Mutating a two-helix minibinder against a serine hydrolase

The target is a serine hydrolase from Microbacterium, possibly a single domain of the protein. Its site includes the stretch from R201 to F210, loops bearing M102, A244, L245, P266 and F267, and the charged residues R109, R114, D269 and K272.

Target sequence: MSPTDAGAGRSPWNDGNVETTTFAATDGFPHPALIGVTDAAETLAVQGDPHEVMPLASVTKLLTAWGAFVAIERGLIDLDEHAGPEGATVLNLLDHTSGLPMEGVEPQRVPGERRIYSNAGIDALGAHVADAAGMPFADWMLREVTLPLGMDDTDVSGRPSAGARSSIADLLIFGREVLRPTLIPAALRDIALTVSHPGLRGVVPGYGGFADCQWGLGFELKGVKSPHWLADSFPPATAGHFGALGSFLFIDRSRDLAAAFLSGVPFSDEHKRIWPPLTEEIVTRYGG

Starting binder: MDEDDMKEMQKIFDKILKIAEENYEKNKGGNSDEKFMKTFWKMAKKMEKLYDELEEEEEEEEE

This is the structural model for those sequences.
Amino acid sequence: MSPTDAGAGRSPWNDGNVETTTFAATDGFPHPALIGVTDAAETLAVQGDPHEVMPLASVTKLLTAWGAFVAIERGLIDLDEHAGPEGATVLNLLDHTSGLPMEGVEPQRVPGERRIYSNAGIDALGAHVADAAGMPFADWMLREVTLPLGMDDTDVSGRPSAGARSSIADLLIFGREVLRPTLIPAALRDIALTVSHPGLRGVVPGYGGFADCQWGLGFELKGVKSPHWLADSFPPATAGHFGALGSFLFIDRSRDLAAAFLSGVPFSDEHKRIWPPLTEEIVTRYGG
Amino acid sequence: MDEDDMKEMQKIFDKILKIAEENYEKNKGGNSDEKFMKTFWKMAKKMEKLYDELEEEEEEEEE
Repeated sequence: MSPTDAGAGRSPWNDGNVETTTFAATDGFPHPALIGVTDAAETLAVQGDPHEVMPLASVTKLLTAWGAFVAIERGLIDLDEHAGPEGATVLNLLDHTSGLPMEGVEPQRVPGERRIYSNAGIDALGAHVADAAGMPFADWMLREVTLPLGMDDTDVSGRPSAGARSSIADLLIFGREVLRPTLIPAALRDIALTVSHPGLRGVVPGYGGFADCQWGLGFELKGVKSPHWLADSFPPATAGHFGALGSFLFIDRSRDLAAAFLSGVPFSDEHKRIWPPLTEEIVTRYGG
Repeated sequence: MDEDDMKEMQKIFDKILKIAEENYEKNKGGNSDEKFMKTFWKMAKKMEKLYDELEEEEEEEEE
């Protein structure tokens, strides 16, 4: 491995040993089902074309969070500095405790009081990073996240909360970055994947309300939520996100594993049906 | 709010989501992804608001 290759060329870095497979849990699923599985070092398996580009919807938030973490590492912003509505901080925007509603600019709660999943909060975070960096947010993301990681299929020109497009190959590159960070210190990744504001109620759209609706910084945490898109067997610390256009990425550090799903179609009963058994099949076959 | 109330709210959400998916399929193209996401987000916002209202009613009754 050469250090001089790290920022120059195309990704993915390690395609040669990839199993092309079909997951049984997708039998009878009536839509595209692009899937990838990786450990911290290399892609382990793919279903479908790993370079086909599809919308991420809210999986975008994970990329946006990483861009904010790079800004923190560079000293441009701090987690405890003011951002968003009065009294809120960068941390409150990341863990959905700013009081902002799903959409709109008028706070519904005092910061820290409730977990309210918010596109508005993540969009405000993106604007805050852009101001601190002195450039449009998409340019920051390109320069500091997607180019250095070689995510050549990934477009971050849309809304920070939901507007990215990407491929399975690129989501697996990002999954490896979360498993073994190169752009930020591992200590910051550890903070991001630890429950923030524990014990707050919240709603996971599509899955309901939960008395303990756990999030880290940008990343949903499985916790003890049930029903959920992750199988019930998953460790509570499993981190990730799903999106309204039938996408997910999860990172399970206990298994040194990440996996992504793209379908390019609306999240539906069919996704709810297949995702728990699919995620179980993934960790059964590759989590070892 | 108890888990039975949340399950009933989720059933209503699932029915509306199914209608939104059917409309997406009938009208594919253009900005249909954005229209679907807006519907999804509006329903999520309503679910959050209803959750708050039911919690407020329970708190008042316990006083």

The binder has 63 residues. Nothing here is measured: structures and binding effects alike are computational predictions. Every mutation is in the binder and is made on the parent sequence, the best design so far.

Y24, on the binder's first helix, rests against target P266. What does Y24K do?

Result: The mutant is predicted to bind far worse, and no reliable complex emerges. Lysine probably cannot replace the flat aromatic face that suits a proline ring.

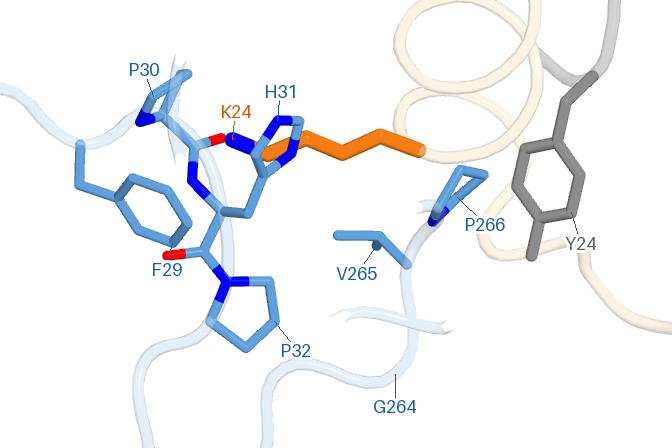
Y24K, laid onto the earlier design's pose near target G264, V265 and P266, with the old side chain gray, the new one orange and target residues blue. Dashes in these pictures mark polar contacts in a single prediction; the description keeps to bonds found in a majority of the models.

On the second helix, F40 touches target P205, A244 and F267, while Y51 touches R201 and V203. How do F40W and Y51L fare together?

Result: The pair outperforms the parent sequence in silico and is carried forward. W40 keeps the old contacts and adds target G206 and F242, while L51 meets R114, R201 and G202. The larger ring may fill its hydrophobic surroundings better, though neither mutation is tested alone.

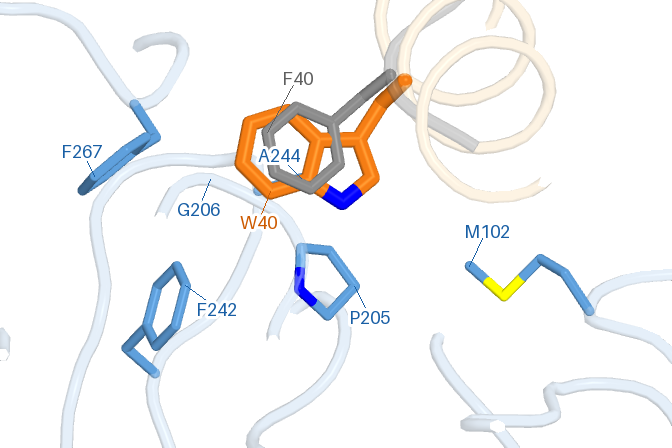
F40W among target P205, G206, F242, A244 and F267.

Binder F13, on the first helix, lies against target P205 and G206. What happens with F13E?

Result: This mutant is predicted to bind better and becomes the parent sequence. E13 hydrogen-bonds to the backbone of target G206, Y207 and G208. A carboxylate can accept bonds from several backbone NH groups, which phenylalanine cannot, and that likely explains the gain.

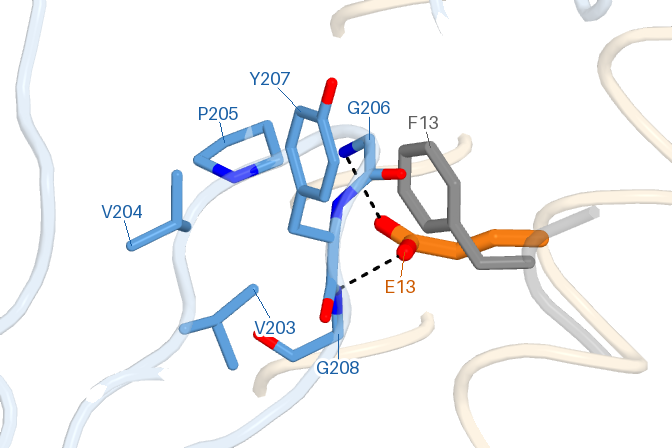
F13E beside target P205, G206, Y207 and G208.

In the second helix, M37 contacts target A244 and L245, and E48 forms a salt bridge with R114 while touching I116 and V203. What follows from M37E with E48I?

Result: The mutant scores far below the parent sequence and cannot be placed on the target with confidence. A new charge on a nonpolar patch could be responsible, as could the missing salt bridge.

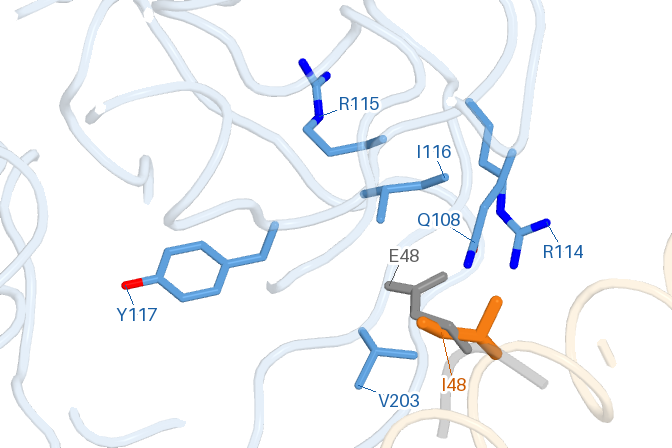
E48I near target R114, I116 and V203.

Binder A20, in the first helix, makes no lasting contact with the target. Does A20V matter?

Result: It is inferior by the score. V20 also stays clear of the target, while binder F36 picks up target L245 and binder L51 picks up V203. The contacts do not explain the loss, though valine's lower helix propensity might contribute.

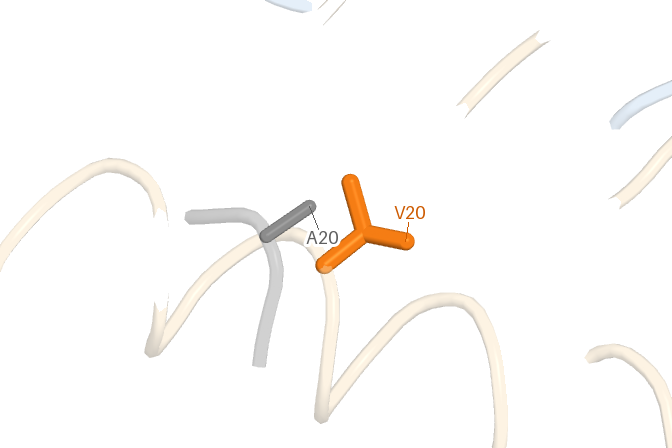
A20V, with no target residue close enough to be drawn.

Binder D33 touches target L245, and binder D52 forms salt bridges with R109 and R114. What comes of D33R with D52A in this second helix?

Result: Predicted binding is about the same, so the parent sequence stays. R33 keeps L245, adds P55 and hydrogen-bonds to the G264 backbone, but approaches the like charge of target R165. A52 only grazes the two arginines. Gains and losses may cancel, or neither position may matter much.

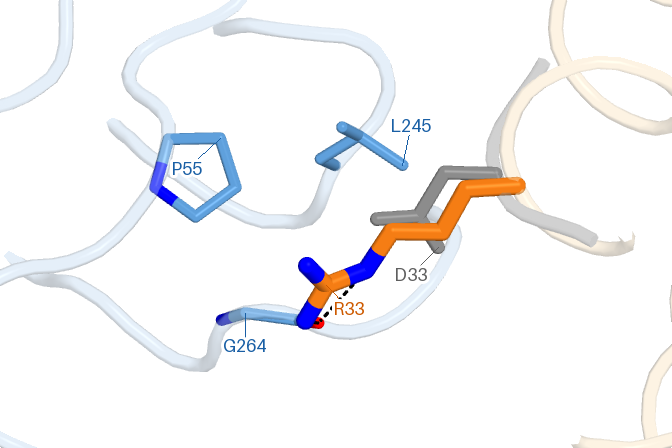
D33R near target P55, L245 and G264.

A44, in the second helix, sits against target M102 and P205. How does A44M compare?

Result: The mutation is predicted to destabilize the complex. M44 adds target V203, but binder M37 loses L245 and binder W41 loses its hydrogen bond to target E103. The longer side chain probably nudges the helix out of place.

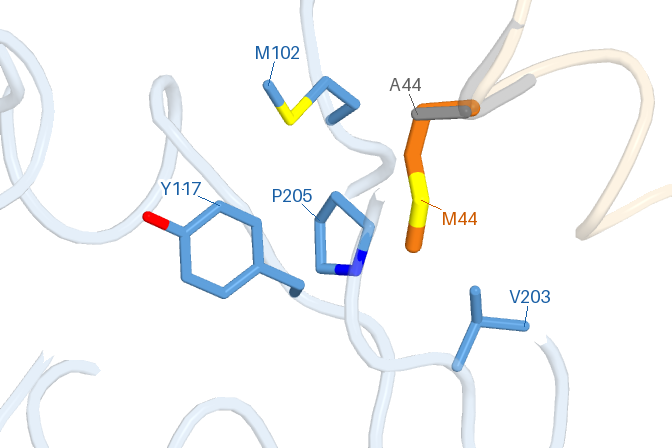
A44M among target M102, Y117, V203 and P205.

Back at binder D33, next to target L245, what is the effect of D33N?

Result: The mutant scores level with the parent sequence and is not kept. N33 still touches L245, suggesting that this contact needs no negative charge.

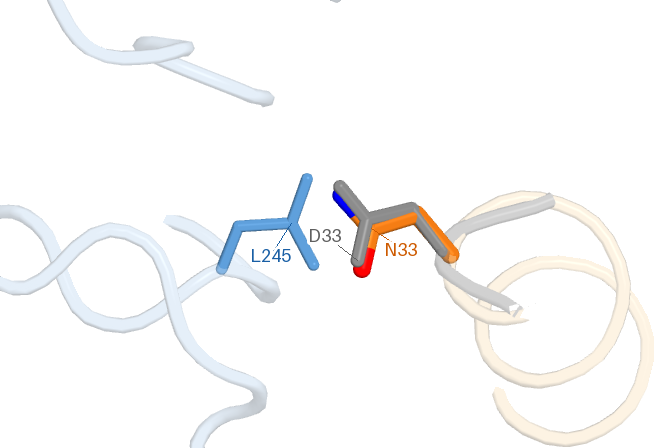
D33N beside target L245.

L17, on the first helix, leans on target F267, and binder E48 pairs with target R114. What about L17Q with E48I?

Result: The combination underperforms badly in silico, leaving no dependable binding arrangement. Polar glutamine may suit F267 poorly, but E48I now appears in two large losses and is also a suspect.

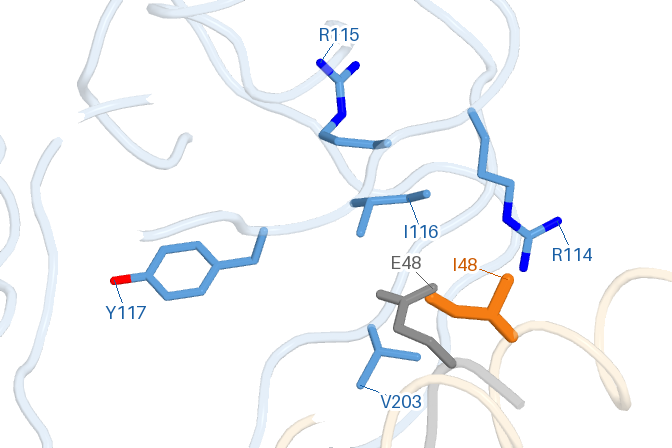
E48I facing target R114, I116, Y117 and V203.

D14, on the first helix, forms a salt bridge with target K272. What does the charge reversal D14R bring?

Result: The score hardly moves, and the parent sequence is retained. R14 forms a salt bridge with target D269 instead, while sitting near the like charge of K272. With both charges on offer, the site seems to accept either sign.

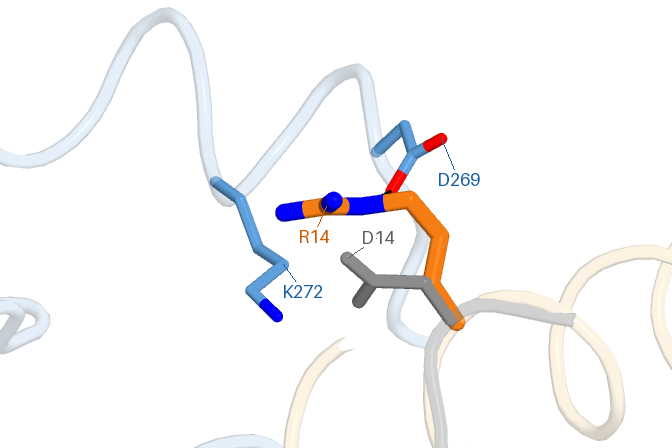
D14R near target D269 and K272.

M43, on the second helix, touches target P205, and binder E48 lies by R114, I116 and V203. Where does M43K with E48I land?

Result: It lands far below the parent sequence by the score, with no trustworthy placement. Lysine may be unwelcome beside P205. Still, three large losses share E48I, which points to a need for the glutamate without isolating it.

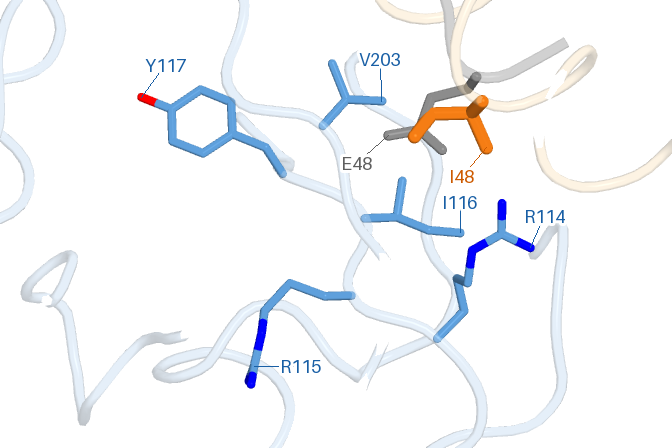
E48I next to target R114, R115, I116 and V203.

Binder E13 bonds to the backbone of target G206 through G208, while binder W41 touches M102 and hydrogen-bonds to E103. How do E13Q and W41R perform together?

Result: The mutant is predicted to bind worse. Q13 retains only the backbone bond to G206. R41 forms a salt bridge with target E103 but comes close to positively charged R159. The lost backbone bonds are a plausible cause, though R41 may share the cost.

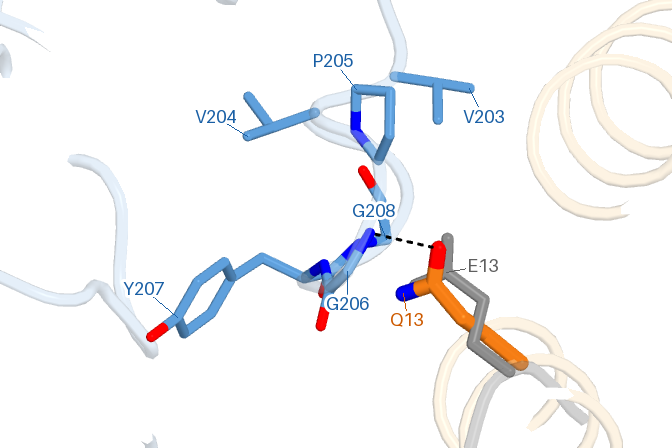
E13Q beside target G206, Y207 and G208.

W41 lies on the second helix, against target M102 and E103. What does W41A do alone?

Result: It is superior by the score and becomes the parent sequence. A41 touches only M102, and binder M37 gains contact with target A57. The hydrogen bond to E103 appears dispensable, and removing bulk may let the helix settle better.

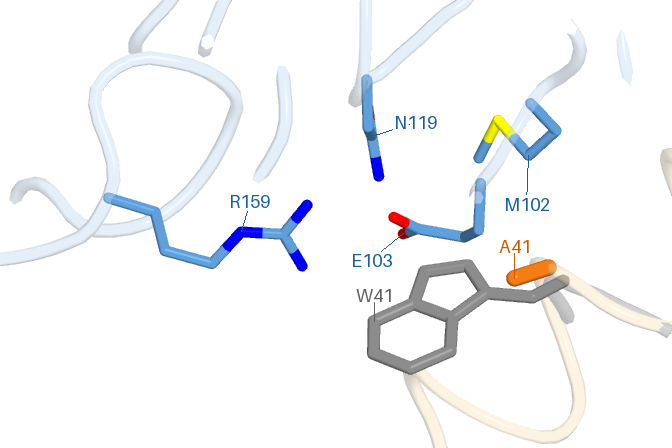
W41A near target M102, E103, N119 and R159.

Binder E13 holds the backbone of target G206 through G208, and binder A41 touches M102. What results from E13R with A41L?

Result: The mutant is predicted to bind far worse, and its position on the target is uncertain. Arginine cannot accept bonds from backbone NH groups, and leucine restores bulk at position 41. Either could contribute.

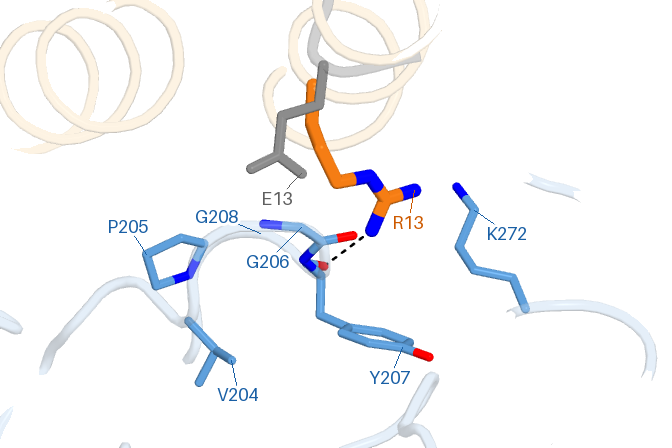
E13R near target G206, Y207, G208 and K272.

The best design overall carries F13E, F40W, W41A and Y51L. It scores far above the starting binder, and its interface is predicted with confidence.

Final binder: MDEDDMKEMQKIEDKILKIAEENYEKNKGGNSDEKFMKTWAKMAKKMEKLLDELEEEEEEEEE

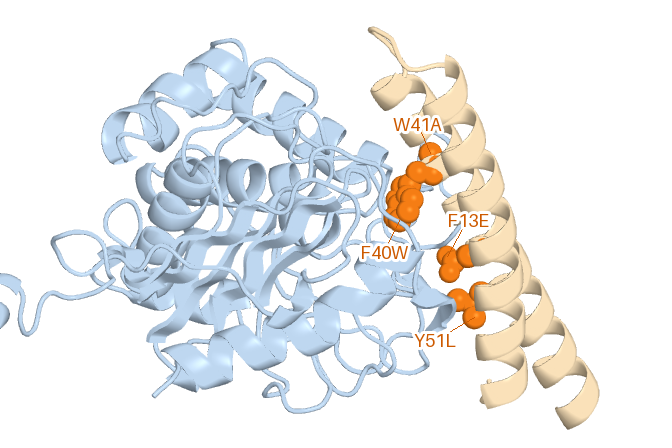
The whole final complex, with the target pale blue, the binder pale orange and side chains that differ from the start as orange spheres.

What, then, does this target want from a binder? The predictions favor a glutamate at binder position 13 to engage the backbone of target G206 through G208, an aromatic at 24 against P266, and small residues at 41 and 44 beside M102. They also favor tryptophan at 40, against P205, F242, A244 and F267, together with leucine at 51, though only as a pair.

On evidence from combined mutations, they favor keeping binder E48 opposite target R114 and keeping L17, M37 and M43 nonpolar. Binder positions 14 and 33 appear tolerant, as perhaps does 52. The changes to avoid are lysine at 24, valine at 20 and methionine at 44 and, less certainly, isoleucine at 48 and glutamine or arginine at 13.